Nanobody mutations against a bacterial DUF6916 protein

The target is a bacterial DUF6916 domain-containing protein.

Target sequence: MLEGLTAAQFSSRIGESFVLRLDGGEPPELELVLSEVAEGPVDPRPPEARRAPFSLLFRGPASPALPQRIYKLRHRELGELEIFLVPIRRDAQGLVYEAIFG

Starting nanobody, numbered sequentially along its chain: EVQLVESGGGVVQPGGSLRLSCAASGFIFSNYVMSWVRQAPGKGPEWVSYIYNILNFTRYADSVKGRFTISRDNSKNTLYLQMNSLRPEDTALYYCAKPEFPFDVTDEDLSSQGTLVTVSS

The two are predicted to dock like this:
Amino acid sequence: MLEGLTAAQFSSRIGESFVLRLDGGEPPELELVLSEVAEGPVDPRPPEARRAPFSLLFRGPASPALPQRIYKLRHRELGELEIFLVPIRRDAQGLVYEAIFG
Amino acid sequence: EVQLVESGGGVVQPGGSLRLSCAASGFIFSNYVMSWVRQAPGKGPEWVSYIYNILNFTRYADSVKGRFTISRDNSKNTLYLQMNSLRPEDTALYYCAKPEFPFDVTDEDLSSQGTLVTVSS
Repeated sequence: MLEGLTAAQFSSRIGESFVLRLDGGEPPELELVLSEVAEGPVDPRPPEARRAPFSLLFRGPASPALPQRIYKLRHRELGELEIFLVPIRRDAQGLVYEAIFG
Repeated sequence: EVQLVESGGGVVQPGGSLRLSCAASGFIFSNYVMSWVRQAPGKGPEWVSYIYNILNFTRYADSVKGRFTISRDNSKNTLYLQMNSLRPEDTALYYCAKPEFPFDVTDEDLSSQGTLVTVSS
């Protein structure tokens, strides 16, 4: 569950790998690298009752491209995370995916 | 079967406003990022905006930023586009889409009927 995670916990992990498995896919696993963490400027909310919204960017290879979906990612220290990823950009280094947390 | 039905288009003078609606069925609407795309006569298609299924996170093409507002009502399975300060270059057939890749416009994103917006003086 992701309810207790904050932007700060991900900020210390920029550059680290998050791996997902593609059942029946090629390759069978895909590495995504956390490249950016940004906090949203969201108000209004109860002062301490809720996690501040934030977004993550992950960099992945140019192929395969992952459609928008919830993916199970594995990180060495954070363990397994179910993250809704949305591909938002393609560039010379591959694809960029965005995840929004609130 | 995914079905997306757009409405609300029409003829309007420059500076005017229109509100487009998209009725969605055949999938769990609240699970998906949804988008608007458009295609002007004789031109290639253009991504306009998308909205996340949570937190009302939105993204806009630079050409419409500040003038258009995308919104959704998950209880009604409906996507909206409020278009203000319309310009002649906004003239296009507008499509609602459930994109696999919001950064790209595919033939599937243009498979519905669309709704025509004409901005002319």

Every structure and binding outcome here is a prediction from a modelled interface, not a measurement.

Q: What do P99Y and F101V do to the starting nanobody?

A: They are predicted to destabilize the complex. Originally, binder P99 makes a backbone hydrogen bond to target Q68, while binder F101 rests against target A65, L66, P67 and P87. Valine may be too small to cover that patch, but the variant cannot be placed reliably.

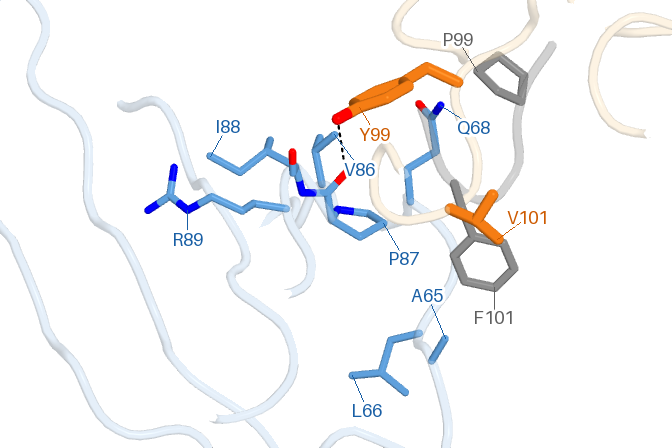
P99Y and F101V near target A65, Q68 and P87, with old side chains gray, new ones orange and target residues blue. These views use one predicted model apiece and draw its polar contacts as dashes; a bond that most other predictions lack is treated as absent in the text.

Q: How does the starting design fare with Y52R, L55I and F103N?

A: It ranks far worse, and its pose is uncertain. Binder Y52 had covered target V86 and I100 and hydrogen-bonded to E98. Binder L55 had met target G102, and binder F103 target P87, I88, R89 and L95. Trading aromatic rings for polar side chains probably sacrifices nonpolar packing.

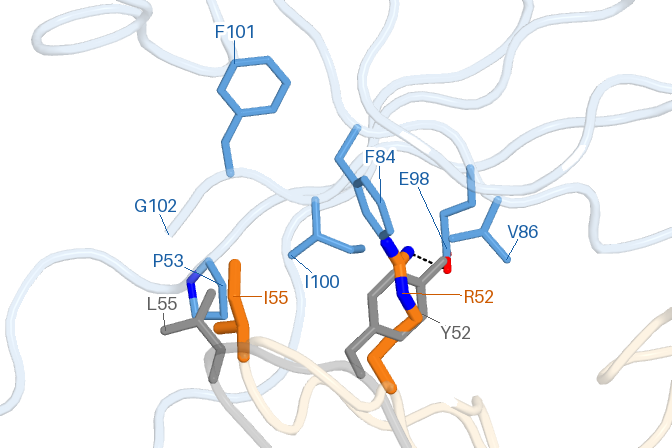
Y52R and L55I beside target V86, E98, I100 and G102.

Q: What about Y52F, L55G and F101I?

A: Predicted affinity falls, so the starting design remains the current lead. The binder loses the hydroxyl that bonded to target E98, the leucine beside target G102 and the ring against target P67. No dependable model shows what replaces those contacts.

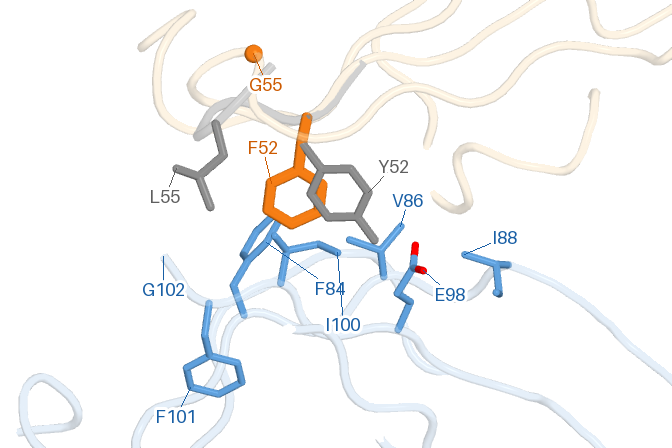
Y52F and L55G laid onto the earlier pose, near target E98, I100 and G102.

Q: What happens with N53P and F57L?

A: The design ranks better and becomes the current lead, carrying both mutations forward. Binder N53 only grazed target F84, and the proline has no lasting contact. Binder L57 keeps the phenylalanine's contact with target I100 but loses target P53. Packing also thins elsewhere, so contacts do not explain the gain. Proline may help by stiffening the binder's loop.

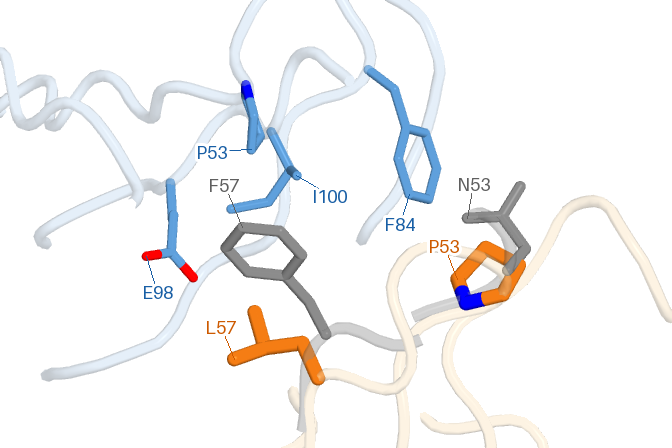
F57L and N53P with target P53, F84, E98 and I100.

Q: How does this lead respond to Y52F and R59N?

A: Its predicted affinity falls. Binder F52 still lies against target V86 and I100 and adds packing with I88 and E98, but cannot hydrogen-bond to E98. Binder N59 gives up arginine's salt bridge to the same glutamate. Extra packing apparently does not compensate for taking away this carboxylate's polar partners.

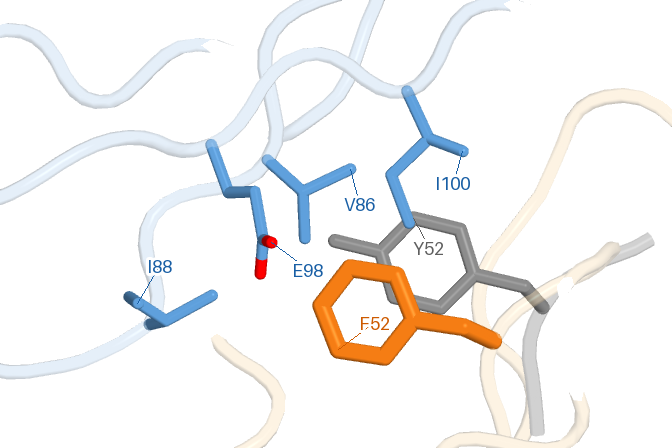
Y52F among target V86, I88, E98 and I100.

Q: What follows from Y32T, R59G and F101P?

A: This step is predicted to destabilize the complex greatly, leaving no trustworthy pose. In the current lead, these side chains supply packing against target Q68, the salt bridge to target E98 and cover for the target's A65 to P67 loop. Losing any of these could matter.

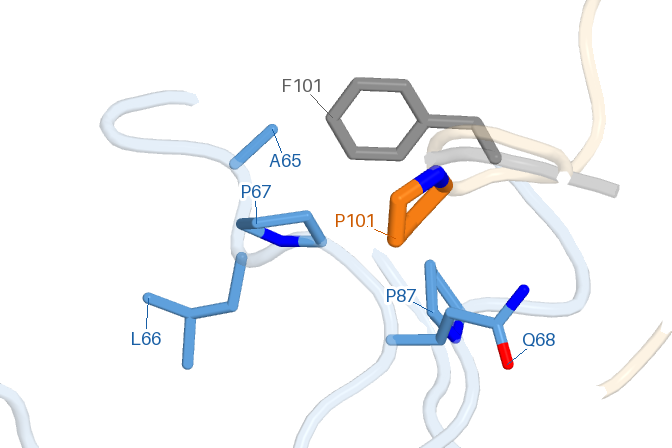
F101P laid onto the earlier pose, beside target A65, L66, P67 and P87.

Q: Where do I28T, L55G and F103G leave the design?

A: It ranks worse, and the binder shifts. Binder position 28 makes no steady contact either way. Binder G55 loses leucine's contact with target P53, and binder G103 merely brushes target I88, where the ring had spanned P87 to R90 and L95. New packing between binder V33 and target Q68 seems insufficient to offset the changes.

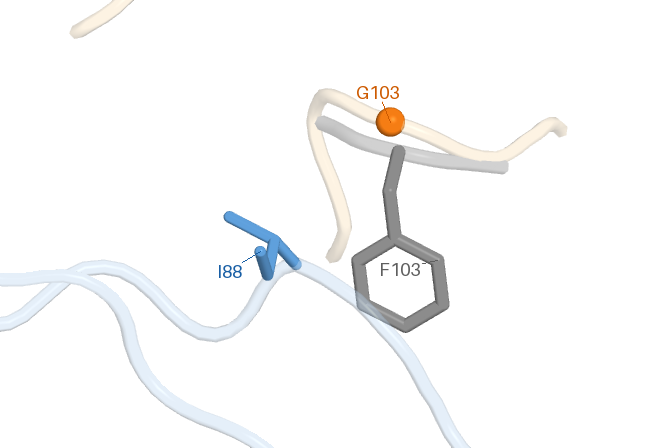
F103G near target I88, with the old binder laid onto the new pose.

Q: What is the effect of V33N, Y50L and F101L?

A: Predicted affinity falls sharply. Binder V33 had sat against target V86, a nonpolar neighbour that probably suits asparagine poorly. Binder Y50 had only skimmed target I88, whereas binder F101 had covered the loop around target P67. The new contacts are too uncertain to assign blame.

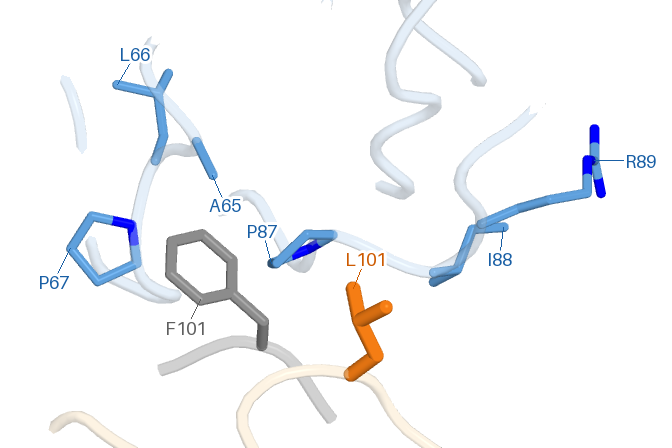
F101L near target A65, L66, P67 and P87.

Q: And if F101L comes with N31Y and E100M?

A: That variant ranks worse. Binder Y31, like the asparagine, hardly reaches target F84. Binder M100 stays against target P67 but loses the backbone hydrogen bond with Q68. Binder L101 retains only target A65 and P87, suggesting that leucine covers less than the ring did. Binder L57 also leaves target I100.

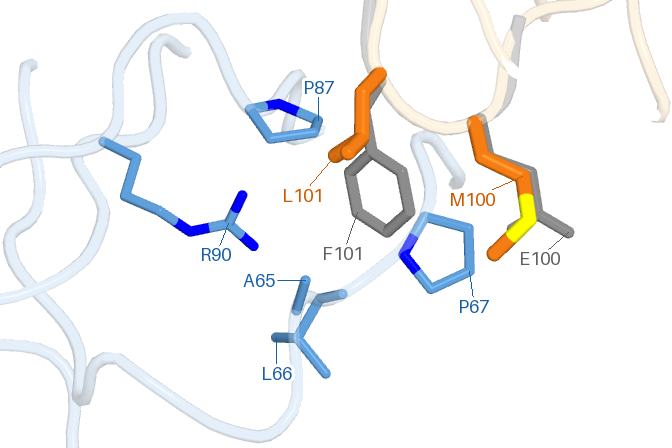
F101L and E100M with target A65, P67 and P87.

Q: What comes of pairing L55G with F103E?

A: The ranking is essentially unchanged, and the current lead stays. Binder G55 again loses target P53. In a shifted pose, binder E103 trades broad packing for a salt bridge to target R89 and a backbone hydrogen bond with I88, which it still touches. Binder Y50 gains a hydrogen bond to target E98, while binder E100 leaves target P67 and Q68. Gains and losses plausibly cancel.

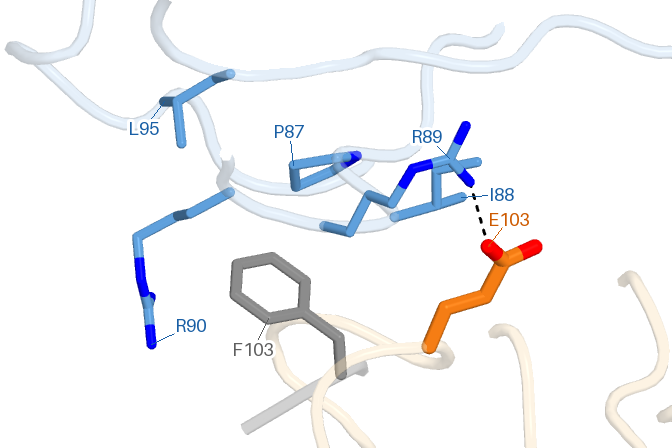
F103E beside target P87, I88, R89 and L95.

Q: How do Y32W, Y52G and E100L compare with the current lead?

A: They rank far worse and yield no reliable placement. Glycine removes the whole side chain that engaged target V86, E98 and I100, a likely cost. The other mutations may also disturb contacts with target P67 and Q68.

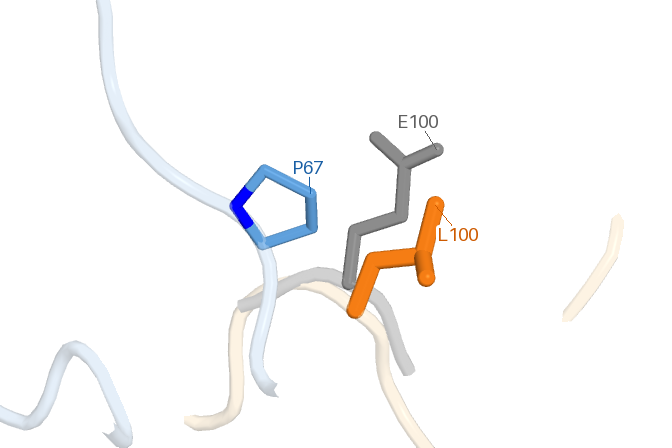
E100L next to target P67.

Q: What do Y50D, E100T and F103V bring?

A: They bring a large fall in predicted affinity, with the pose unresolved. Since binder Y50 can reach target E98, aspartate there might repel it. Threonine could alter the backbone bond with target Q68, and valine offers less surface to target P87 through R90.

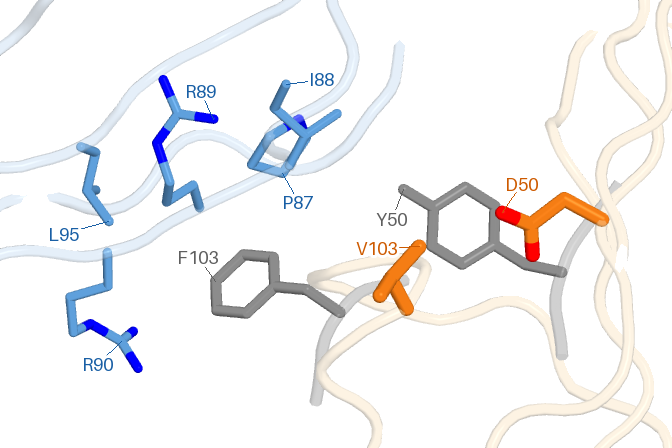
F103V and Y50D near target I88, R89 and L95.

Q: What happens with I54F, L57F and F103G?

A: The design ranks far better and becomes the current lead, with all three carried forward. Binder F54 keeps target I100 and adds F84, while the restored binder F57 regains target P53. Binder Y52 adds packing with target F84 and E98, and binder Y50 hydrogen-bonds to that glutamate.

Meanwhile, binder G103 only grazes target I88, binder E100 loses target P67 and Q68, and binder F101 leaves target A65. Aromatic cover of the target's strands appears to outweigh these losses, though no mutation is isolated. F103G also appeared in a losing step, so its neighbours probably matter.

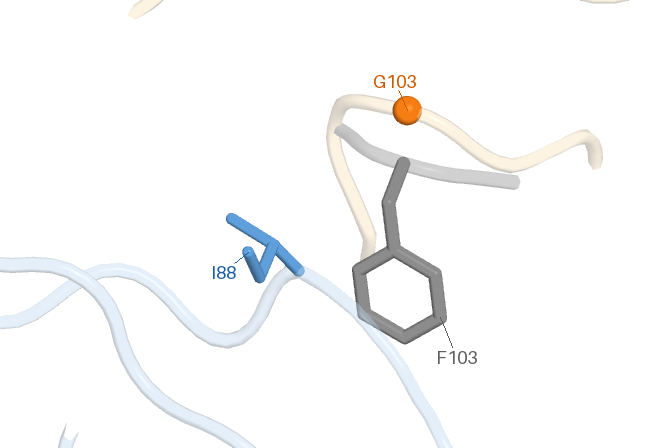
F103G beside target I88, with the old binder laid onto the new pose.

Q: How does this lead take Y52F, F54I and F101I?

A: The mutations are predicted to destabilize the complex strongly. Binder F52 keeps its packing but loses the hydrogen bond to target E98, and binder I54 no longer reaches target F84. Binder I101 keeps target P87 and exchanges L95 for I88 and R89. The result fits a role for both the hydroxyl and the rings.

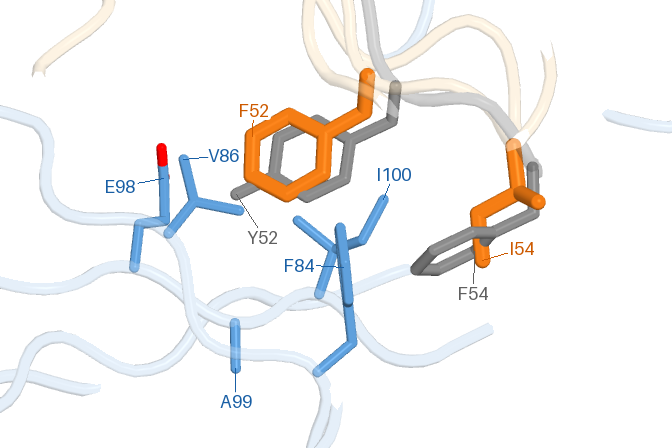
Y52F and F54I among target F84, V86, E98 and I100.

Q: What about I28T, L55G and F101N?

A: Predicted affinity falls steeply. Binder position 28 still has no steady partner. Binder G55 loses target F101 and G102, and binder F54 slips off target I100. Binder N101 scarcely meets target P87 and L95, nonpolar residues that likely suited the ring better than a small amide.

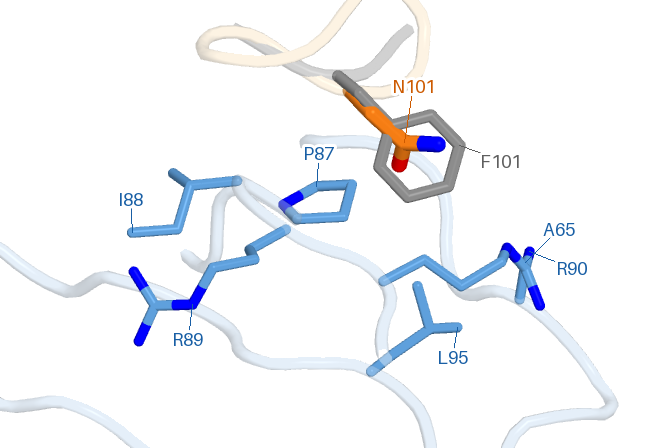
Binder F101N near target P87, I88 and L95.

Q: What results from V33S, F57I and P102V?

A: The variant ranks far worse, without a credible pose. Binder V33 and P102 had both pressed against target V86, and binder F57 against target P53 and I100. Smaller side chains at binder positions 33 and 57 may loosen that packing, while losing proline may make its loop more flexible.

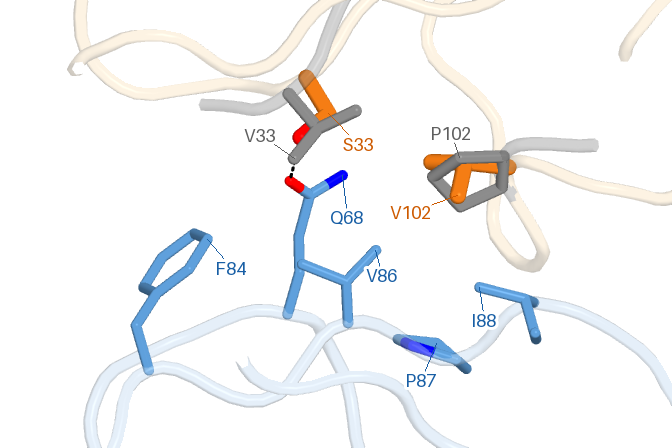
P102V and V33S with target Q68, F84 and V86.

The best design overall comes from the I54F, L57F and F103G step and differs from the start by N53P, I54F and F103G. It ranks far better than the start, with moderate confidence in its predicted interface.

Final sequence: EVQLVESGGGVVQPGGSLRLSCAASGFIFSNYVMSWVRQAPGKGPEWVSYIYPFLNFTRYADSVKGRFTISRDNSKNTLYLQMNSLRPEDTALYYCAKPEFPGDVTDEDLSSQGTLVTVSS

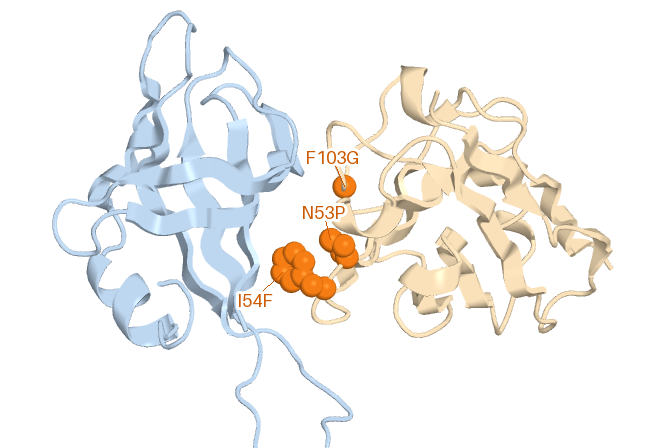
The final complex, with the target pale blue, the binder pale orange and side chains that differ from the start as orange spheres.

Because mutations always came in groups, preferences at single positions are inferences. The predictions favor aromatic binder residues Y52, F54 and F57 over the nonpolar surface formed by target F84, V86, I100 and P53. They also favor polar partners for target E98: the hydroxyls of binder Y50 and Y52 and the charge of R59. Binder V33 and P102 provide nonpolar cover for target V86, and binder F101 for target P87 and L95. Target Q68 is held by binder Y32 and backbone hydrogen bonds from binder V33 and P99.

Proline is accommodated at binder position 53, and position 103 can do without its ring in some combinations. The changes to avoid are removing the binder's Y52 hydroxyl or R59 charge, making its V33 polar, and replacing its F101 with a smaller side chain, since every step that included one of these ranked worse.